# A nanobody against a CENP-V/GFA domain protein

An exposed valine sits in a loop between two strands of the target, a CENP-V/GFA domain-containing protein from Pseudomonadota. Near it lie a phenylalanine, a short helix and a strand bearing charged side chains.

The target sequence is: MDEKHQGGCFCGKLRYETVGEPTRTAVCHCRYCQLRTGTAFGISVYFNTDQVTFNVAPSKTYSYDTEGGNTVVLTRCANCGTNVSWKMSLEALKDTIGIAGGTFDPPTFWYEVEREVFARSKADFCQVSSPQSFETSPVSKPVREDGGRLKGST

The starting nanobody is: QVQLVESGGGLVQPGGSLRLSCAASGFTFSNHLMSWVRQAPGEGFEWVSSIFASGTPVDGDSAKGRFTTSRDDAKNTLYLQMSNLQPEDTGVYYCATPEPGFISWEFASWGQGTQVTVSS

Predicted complex (target, then binder):
């Protein structure tokens, strides 16, 4: 039996529903996730695209390239700005969609976090309980080096 | 092969009521979020409401307090009960279901629309 979970943005206009279990879950300490959230890390909950539906509420996107050669397209609510989801260009990830893990309705953290990625940029005050921890990522290798405000740090 | 057919529109006086229906086929209706969207003459599209596969509705600003969205999964039908209609509610009302994993209006499946006209 496939369980369903709902979530969405702060104002309640951009909503989604997921069916079944995520394919991957991670806490991500990378600078992009820190900037996306304005917090110490992001929580990435990945599904196959056929597991997620969104309502047709107004949204906006922002696209960027990562050190790992991935193009990420973030989607946010056009009204309140909450970043809800993203799609990615890497071949291993192209048929998946990421959900911002804190946007699920209660019980918000119904899923288990399987891994911690980009630990090289983890804030000193953070500790994450997960079975695996990666200095960068198990699914990509750097194809460039960011500088300035985008540079990862230890 | 997704088909969505809206009906129930018409001419009503201000303060009146209408019930719109959307008959769906070509997909597993009970697994899909469904939405109502409207377009007034010369305007862009406005999201009216959505209802998840679970039956939980989400209302846009124009629907709160006046419109009720429901679904009957046994009949593959989406409903919009509208009350206290005003001239600014005039427009073409569409039902839509997004493609899984997409939130772009261009990739949603849409019906042909039903006209709602509110005037004295």
């Amino acid at each position: 039996m496939d369980e369903k979970h709902q979530g969405g943005c702060f104002c309640g206009k951009l909503r989604y529903e997921t069916v079944g279990e995520p394919t991957r879950t991670a806490v991500c300490h990378c600078r992009y996730c820190q900037l996306r959230t304005g917090t110490a890390f992001g929580i990435s909950v990945y599904f196959n695209t056929d597991q997620v539906t969104f309502n047709v509420a107004p949204s906006k996107t922002y696209s960027y390239d990562t050190e790992g050669g991935n193009t990420v397209v973030l989607t946010r609510c056009a009204n309140c700005g909450t970043n809800v989801s993203w799609k990615m260009s890497l071949e291993a990830l192209k048929d998946t969609i990421g959900i911002a893990g804190g946007t699920f309705d209660p019980p918000t953290f119904w899923y288990e976090v399987e891994r911690e990625v980009f630990a090289r940029s983890k804030a000193d005050f953070c500790q994450v309980s997960s079975p695996q921890s990666f200095e960068t990522s198990p699914v990509s290798k750097p194809v460039r080096e960011d500088g300035g405000r985008l540079k990862g740090s230890t | 092969q997704v088909q969505l057919v809206e009906s129930g529109g018409g001419l009503v006086q201000p303060g009146g009521s209408l019930r719109l229906s959307c008959a769906a086929s070509g997909f597993t209706f009970s697994n899909h979020l469904m939405s109502w969207v409207r377009q007034a003459p010369g305007e862009g599209f406005e999201w009216v409401s959505s209802i998840f596969a679970s039956g939980t509705p989400v209302d846009g600003d124009s629907a709160k307090g006046r419109f009720t969205t429901s679904r009957d999964d046994a009949k593959n039908t989406l409903y919009l009960q509208m009350s206290n209609l005003q001239p600014e509610d005039t427009g073409v009302y569409y039902c839509a279901t997004p493609e899984p994993g997409f939130i772009s209006w261009e990739f949603a499946s849409w019906g042909q629309g039903t006209q709602v006209t509110v005037s004295s």

Every binding verdict comes from a predicted interface, so structures and outcomes alike are computed, not measured. Numbering is sequential along each chain, with no antibody scheme applied. Each variant is built on and compared with the template, the best design so far.

## The binding loops across the strands and helix

S30H/L33I/P100G likely makes the nanobody a looser binder than the template. In CDR1, binder Ser30 has no steady partner and Leu33 rests on target Phe54 and Asn55, while Pro100 in CDR3 meets target Asp50. The variant has no reliable pose, so a poorer fit or floppier loop is only conjecture.

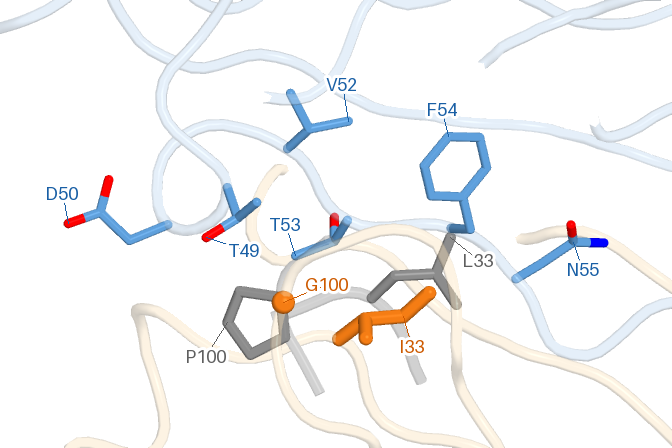
L33I and P100G are shown near target Asp50, Phe54 and Asn55, with old side chains gray, new ones orange and target residues blue. These views use one predicted model apiece and draw its polar contacts as dashes; the description keeps to bonds found in a majority of the models.

Introducing V58E/G101V is predicted to lower binding. Binder Val58 in CDR2 lies against target Arg15, and Gly101 in CDR3 forms backbone hydrogen bonds with target Thr49 and Val52. No convincing pose emerges, perhaps because a side chain at binder position 101 obstructs that close approach.

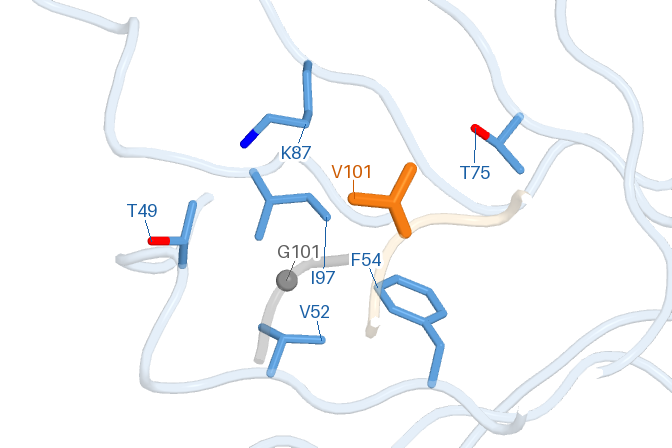
G101V is overlaid on the template's pose beside target Thr49, Val52 and Phe54.

For L33Y/S54R/G101Y, binding is expected to fall. Large residues replace binder Leu33, Gly101 and the CDR2 residue Ser54, which hydrogen-bonds to target Gln6. Crowding is plausible, but the variant cannot be placed reliably and no single edit can be blamed.

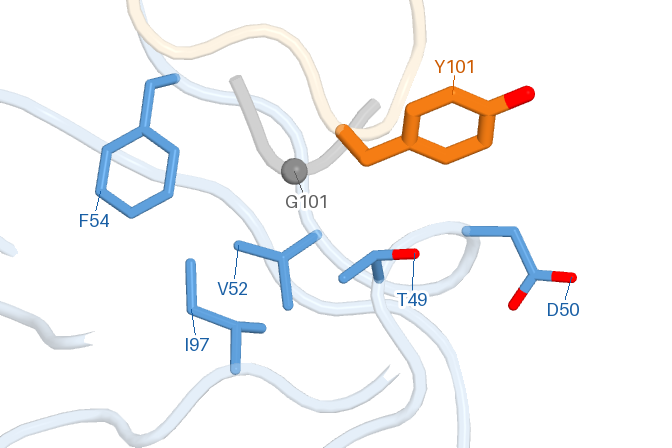
G101Y is shown with target Thr49, Asp50 and Val52.

S35W/V58E/I103N likely loosens binding. Binder Ser35 in CDR1, which grazes target Val56, becomes bulky, and Ile103 in CDR3, against target Phe54 and Thr75, becomes polar. Glutamate at binder position 58 could in principle pair with target Arg15, but the pose is too uncertain to tell.

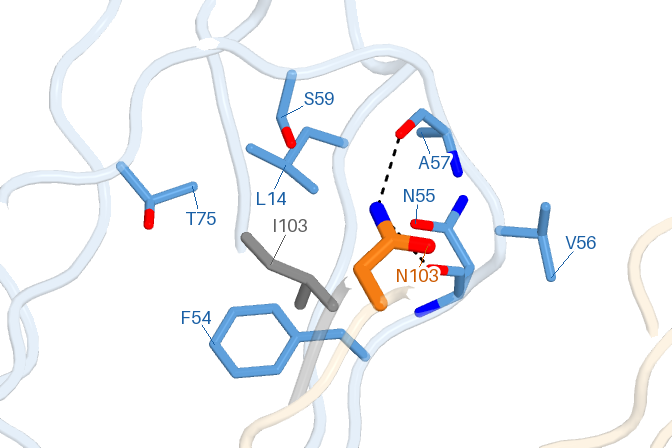
I103N is shown with target Leu14, Phe54 and Thr75.

Introducing I103W/W105V is predicted to weaken binding. These CDR3 edits add bulk opposite target Phe54 and Thr75 and remove the ring that binder Trp105 lays on target Val56. Either could spoil the fit, and the new contacts remain unresolved.

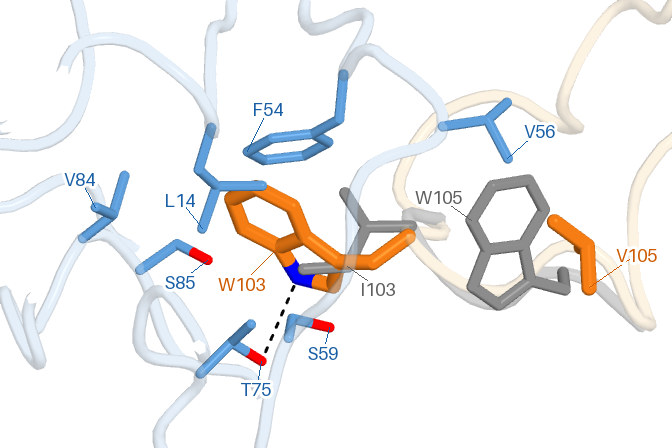
I103W and W105V appear with target Phe54, Val56 and Thr75.

For S30G/V58A/G101L, binding is expected to drop, and no dependable pose appears. Binder Ser30 has no steady contact to lose, while alanine offers target Arg15 less surface. Valine, tyrosine and leucine in place of binder Gly101 all accompany losses, suggesting that the backbone pairing needs glycine, although none is tested alone.

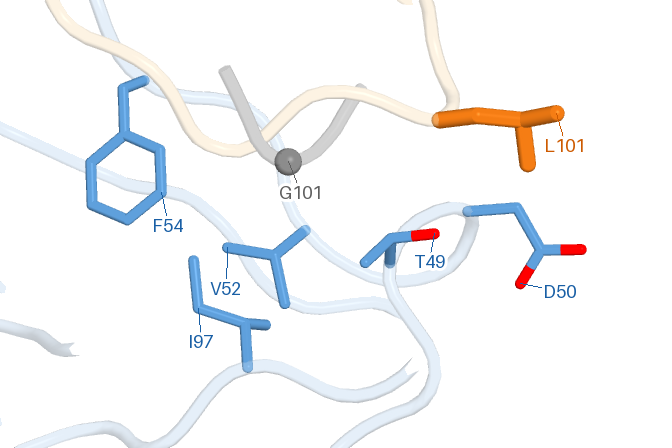
G101L is overlaid on the template's pose near target Thr49, Asp50 and Val52.

F52R likely makes the nanobody a looser binder. Binder Phe52 in CDR2 lies across target Arg15, Tyr16 and Glu17, whereas the arginine variant finds no settled pose. This single edit suggests that the strand prefers a flat, neutral ring to a flexible positive charge, despite the nearby glutamate.

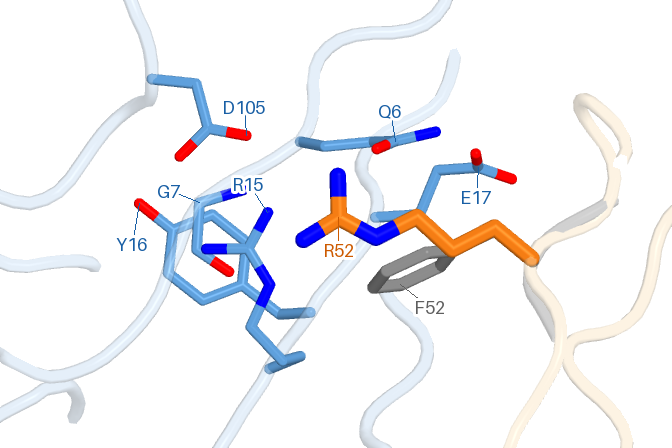
F52R is overlaid on the template's pose against target Arg15, Tyr16 and Glu17.

## The surface around target Phe54

Introducing N31K/P98L is predicted to raise binding greatly, and this variant becomes the template. Binder Pro98 in CDR3 touches only target Val56, whereas leucine also reaches Phe54. In CDR1, Lys31 brushes target Thr53, where asparagine has no steady partner.

Elsewhere, binder Ser35 gains a hydrogen bond to the backbone of target Val56, and the backbone of binder Ser54 gains one to target Glu17. Binder Ala96 now meets that valine, while framework Trp47 leaves it. Leucine probably seats the nanobody better on this hydrophobic patch, though the two edits are not separated.

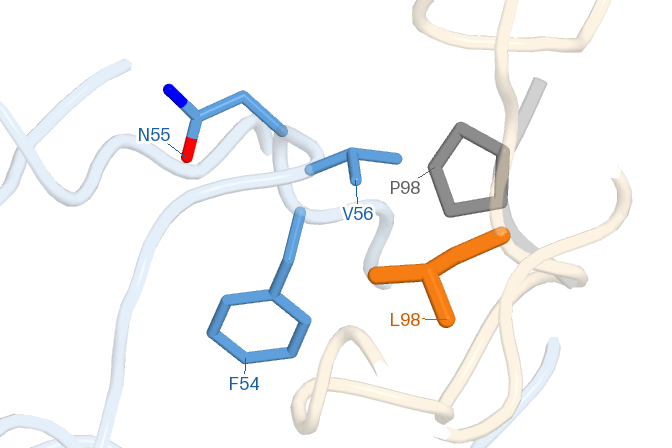
P98L is shown with target Phe54, Asn55 and Val56.

For I103G, binding is expected to rise, and the edit is kept. Binder Ile103 presses on target Leu14, Phe54 and Thr75, whereas glycine only skims these and Ser59. The backbone of binder Trp105 gains a hydrogen bond to target Ser59, while binder Ser54 loses its bond to target Gln6. Giving up a side chain may let CDR3 settle more comfortably.

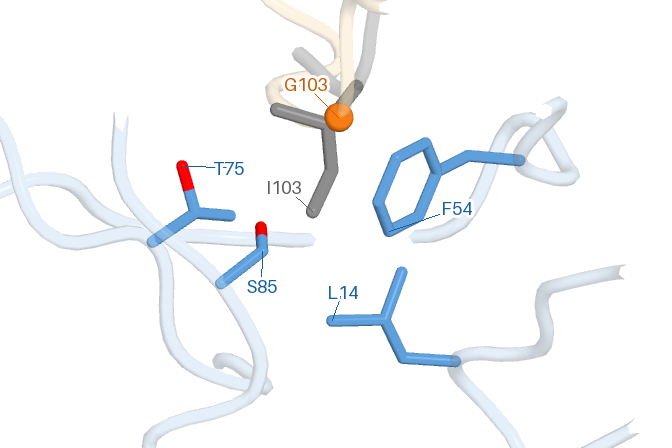
I103G is shown with target Leu14, Phe54 and Thr75.

L33T/V58A/F102S likely makes a tighter binder, and all three edits enter the template. Binder Thr33 retains leucine's contacts with target Phe54 and Asn55 and adds a hydrogen bond to Thr53. Binder Ala58 now only grazes target Arg15, and Ser102 in CDR3, like the phenylalanine it replaces, scarcely meets target Phe54. Binder Gly101 loses a backbone bond to target Lys87. The threonine hydroxyl is a plausible source of the gain, but its effect is not isolated.

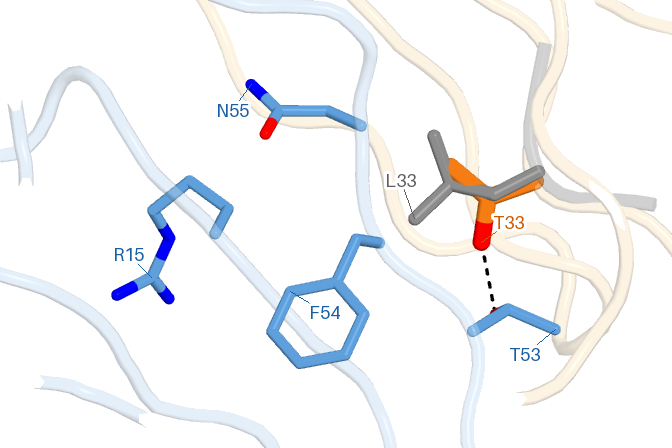
L33T is shown with target Thr53, Phe54 and Asn55.

## The CDR2 edge and the loop around target Val56

Introducing S50N/T56L is predicted to leave binding about the same, so the template stands. In CDR2, binder Asn50 turns a faint contact with target Asn55 into packing and a hydrogen bond, while Leu56, like threonine, hardly reaches target Gln6. Binder Trp47 also gains contact with target Arg15. The new bond may merely repay the cost of displacing water.

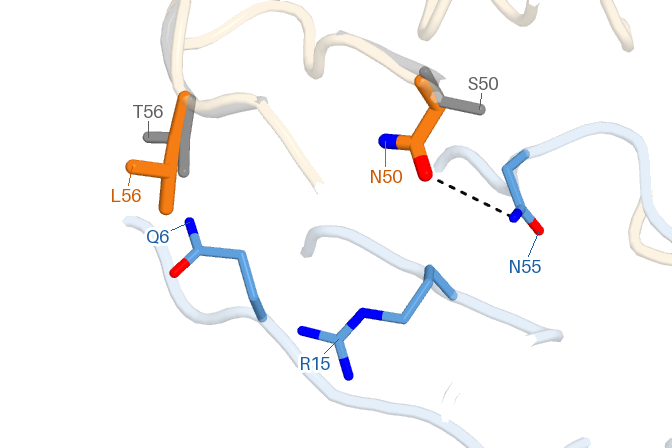
S50N and T56L appear with target Gln6, Arg15 and Asn55.

For S54T/A108I, binding is expected to fall sharply. Binder Thr54 keeps serine's contact with target Lys4 and its side-chain bond to Glu17, but loses the backbone bond. In CDR3, Ile108 touches target Val56 as alanine does, yet framework Trp110 loses that contact. The backbone bond to target Ser59 passes from binder Trp105 to Gly103, and Trp105 bonds to target Ala57 instead. Isoleucine may crowd the residues around the valine, although threonine could contribute.

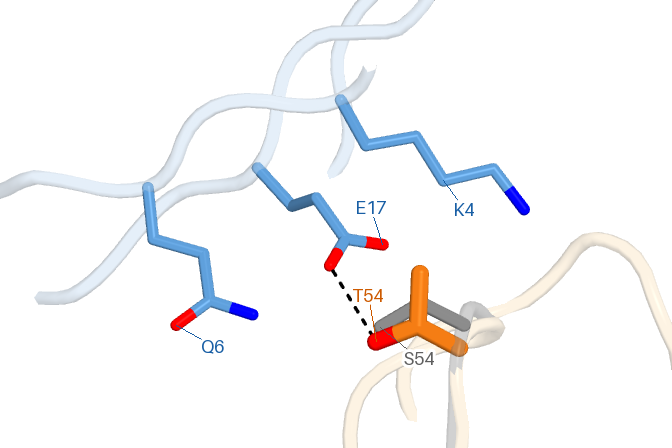
S54T is shown with target Lys4, Gln6 and Glu17.

T33E/S35N/W105Y likely makes a far looser binder, with no trustworthy pose. In the template, binder Thr33 and Ser35 hydrogen-bond to target Thr53 and Val56 respectively, and binder Trp105 spans target Val56, Ala57 and Pro58. Longer polar side chains and a smaller ring could disturb all three fits.

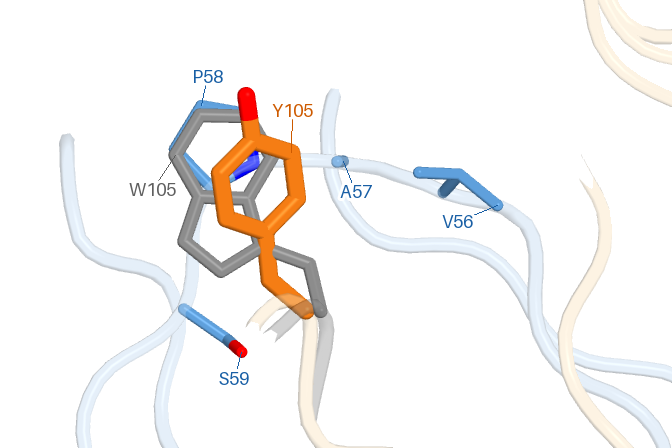
W105Y is shown with target Val56, Ala57, Pro58 and Ser59.

Introducing T33K/S50Y/P100L is predicted to lower binding greatly. It removes the hydroxyl of binder Thr33, puts a large ring near target Asn55 and replaces the proline resting on target Asp50 and Thr53. The new contacts are unresolved, though either charge at binder position 33 now accompanies a large loss.

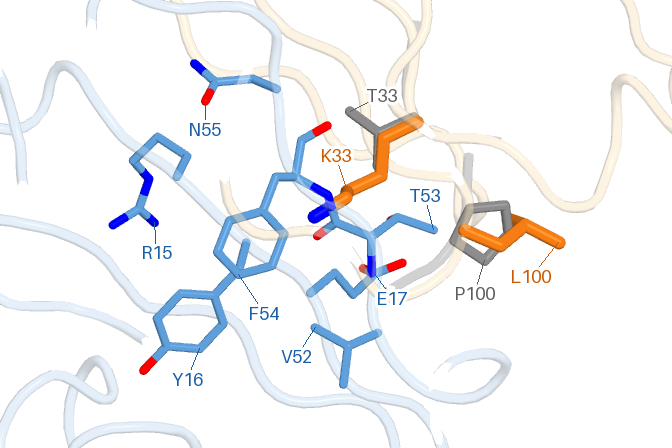
T33K and P100L are overlaid on the template's pose near target Thr53, Phe54 and Asn55.

For S54Y/S102F, binding is expected to hold, and the template is unchanged. Binder Tyr54 gives up both hydrogen bonds to target Glu17 and lies against Lys4 and Val19. Binder Phe102 only brushes target Phe54 and Lys87, while Trp105 gains a bond to the backbone of target Ser59. The glutamate bonds therefore seem replaceable.

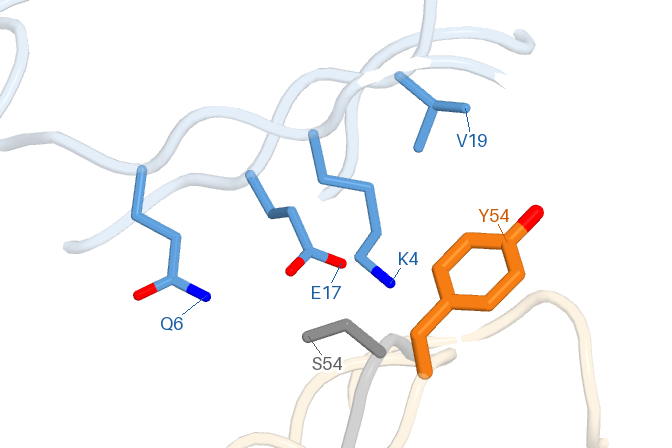
S54Y is shown with target Lys4, Glu17 and Val19.

S54P/L98V likely makes binding much looser. Binder Pro54 still touches target Lys4, to which binder Ala53 gains a backbone bond, but both bonds to target Glu17 vanish. Binder Val98 meets target Phe54 instead of Val56, leucine's partner in the template. Since the tyrosine variant tolerates losing the glutamate bonds, the shortened side chain at binder position 98 or proline's rigidity is the likelier cause.

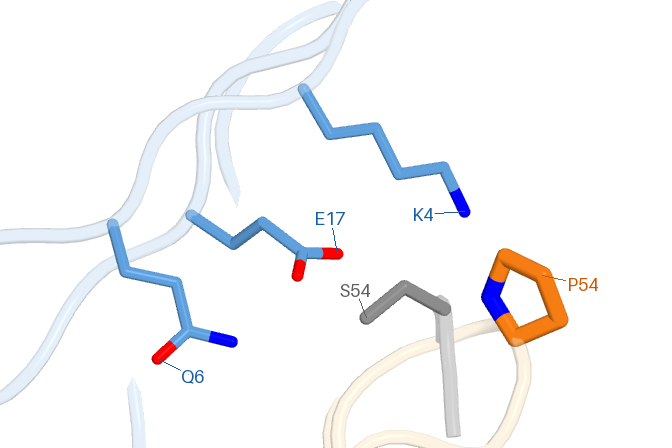
S54P is shown with target Lys4, Gln6 and Glu17.

Introducing S35F/A53P/G103L is predicted to reduce binding steeply. Binder Phe35 lies on target Asn55 and Val56 without serine's hydrogen bond. Binder Pro53 meets target Thr53 instead of grazing Glu17, and binder Leu103 presses on target Phe54 and Thr75. Binder Trp47 and Phe52 gain contacts, but Thr33 loses target Phe54 and Asn55, and framework Val37 loses target Val56. The added bulk seems to displace a better arrangement.

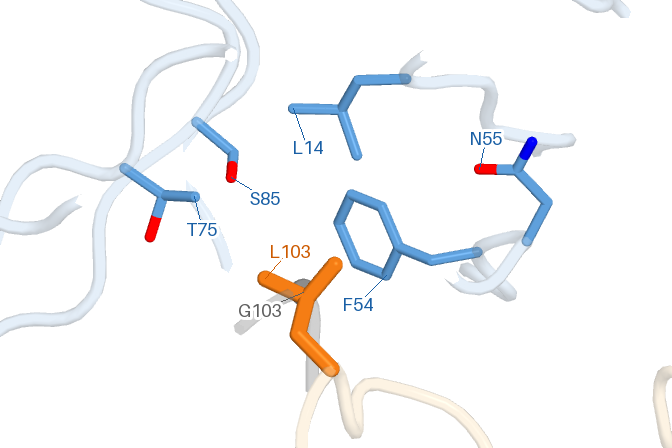
G103L is shown with target Leu14, Phe54 and Thr75.

## The interface as a whole

The best design carries N31K/L33T/V58A/P98L/F102S/I103G. Its interface is confidently modelled, and its predicted binding is far better than that of the starting nanobody.

Its sequence is: QVQLVESGGGLVQPGGSLRLSCAASGFTFSKHTMSWVRQAPGEGFEWVSSIFASGTPADGDSAKGRFTTSRDDAKNTLYLQMSNLQPEDTGVYYCATLEPGSGSWEFASWGQGTQVTVSS

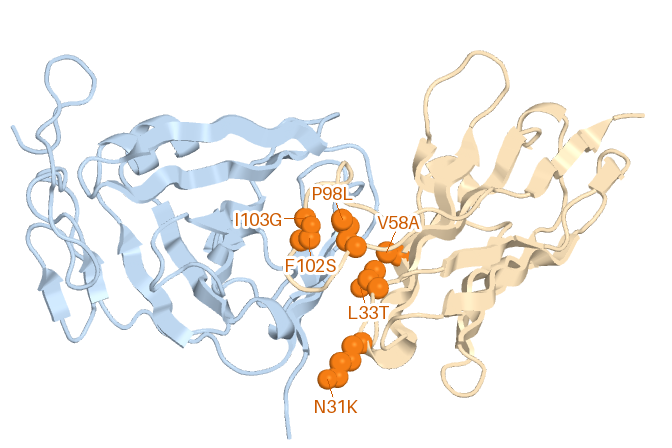
The final complex is shown with the target pale blue, the binder pale orange and side chains that differ from the start as orange spheres.

The predictions favor a snug hydrophobic enclosure for target Val56, formed by binder Val37, Ala96, Leu98, Trp105, Ala108 and Trp110. Beside it, they favor the small hydroxyl residues Thr33 and Ser35, which bond to target Thr53 and the valine's backbone. Aromatic binder Phe52 suits the target strand from Arg15 to Glu17. In CDR3, Pro100 rests on target Asp50 and Thr53, Gly101 pairs with the target backbone, and Gly103 appears to give the loop room. Binder positions 50, 56 and 102 seem more permissive.

The predictions disfavor arginine at binder position 52 and, with the uncertainty of combined edits, charge at 33, bulk at 35, 101, 103 or 108, and smaller residues at 98 or 105. On this surface, additional contacts alone do not ensure tighter predicted binding.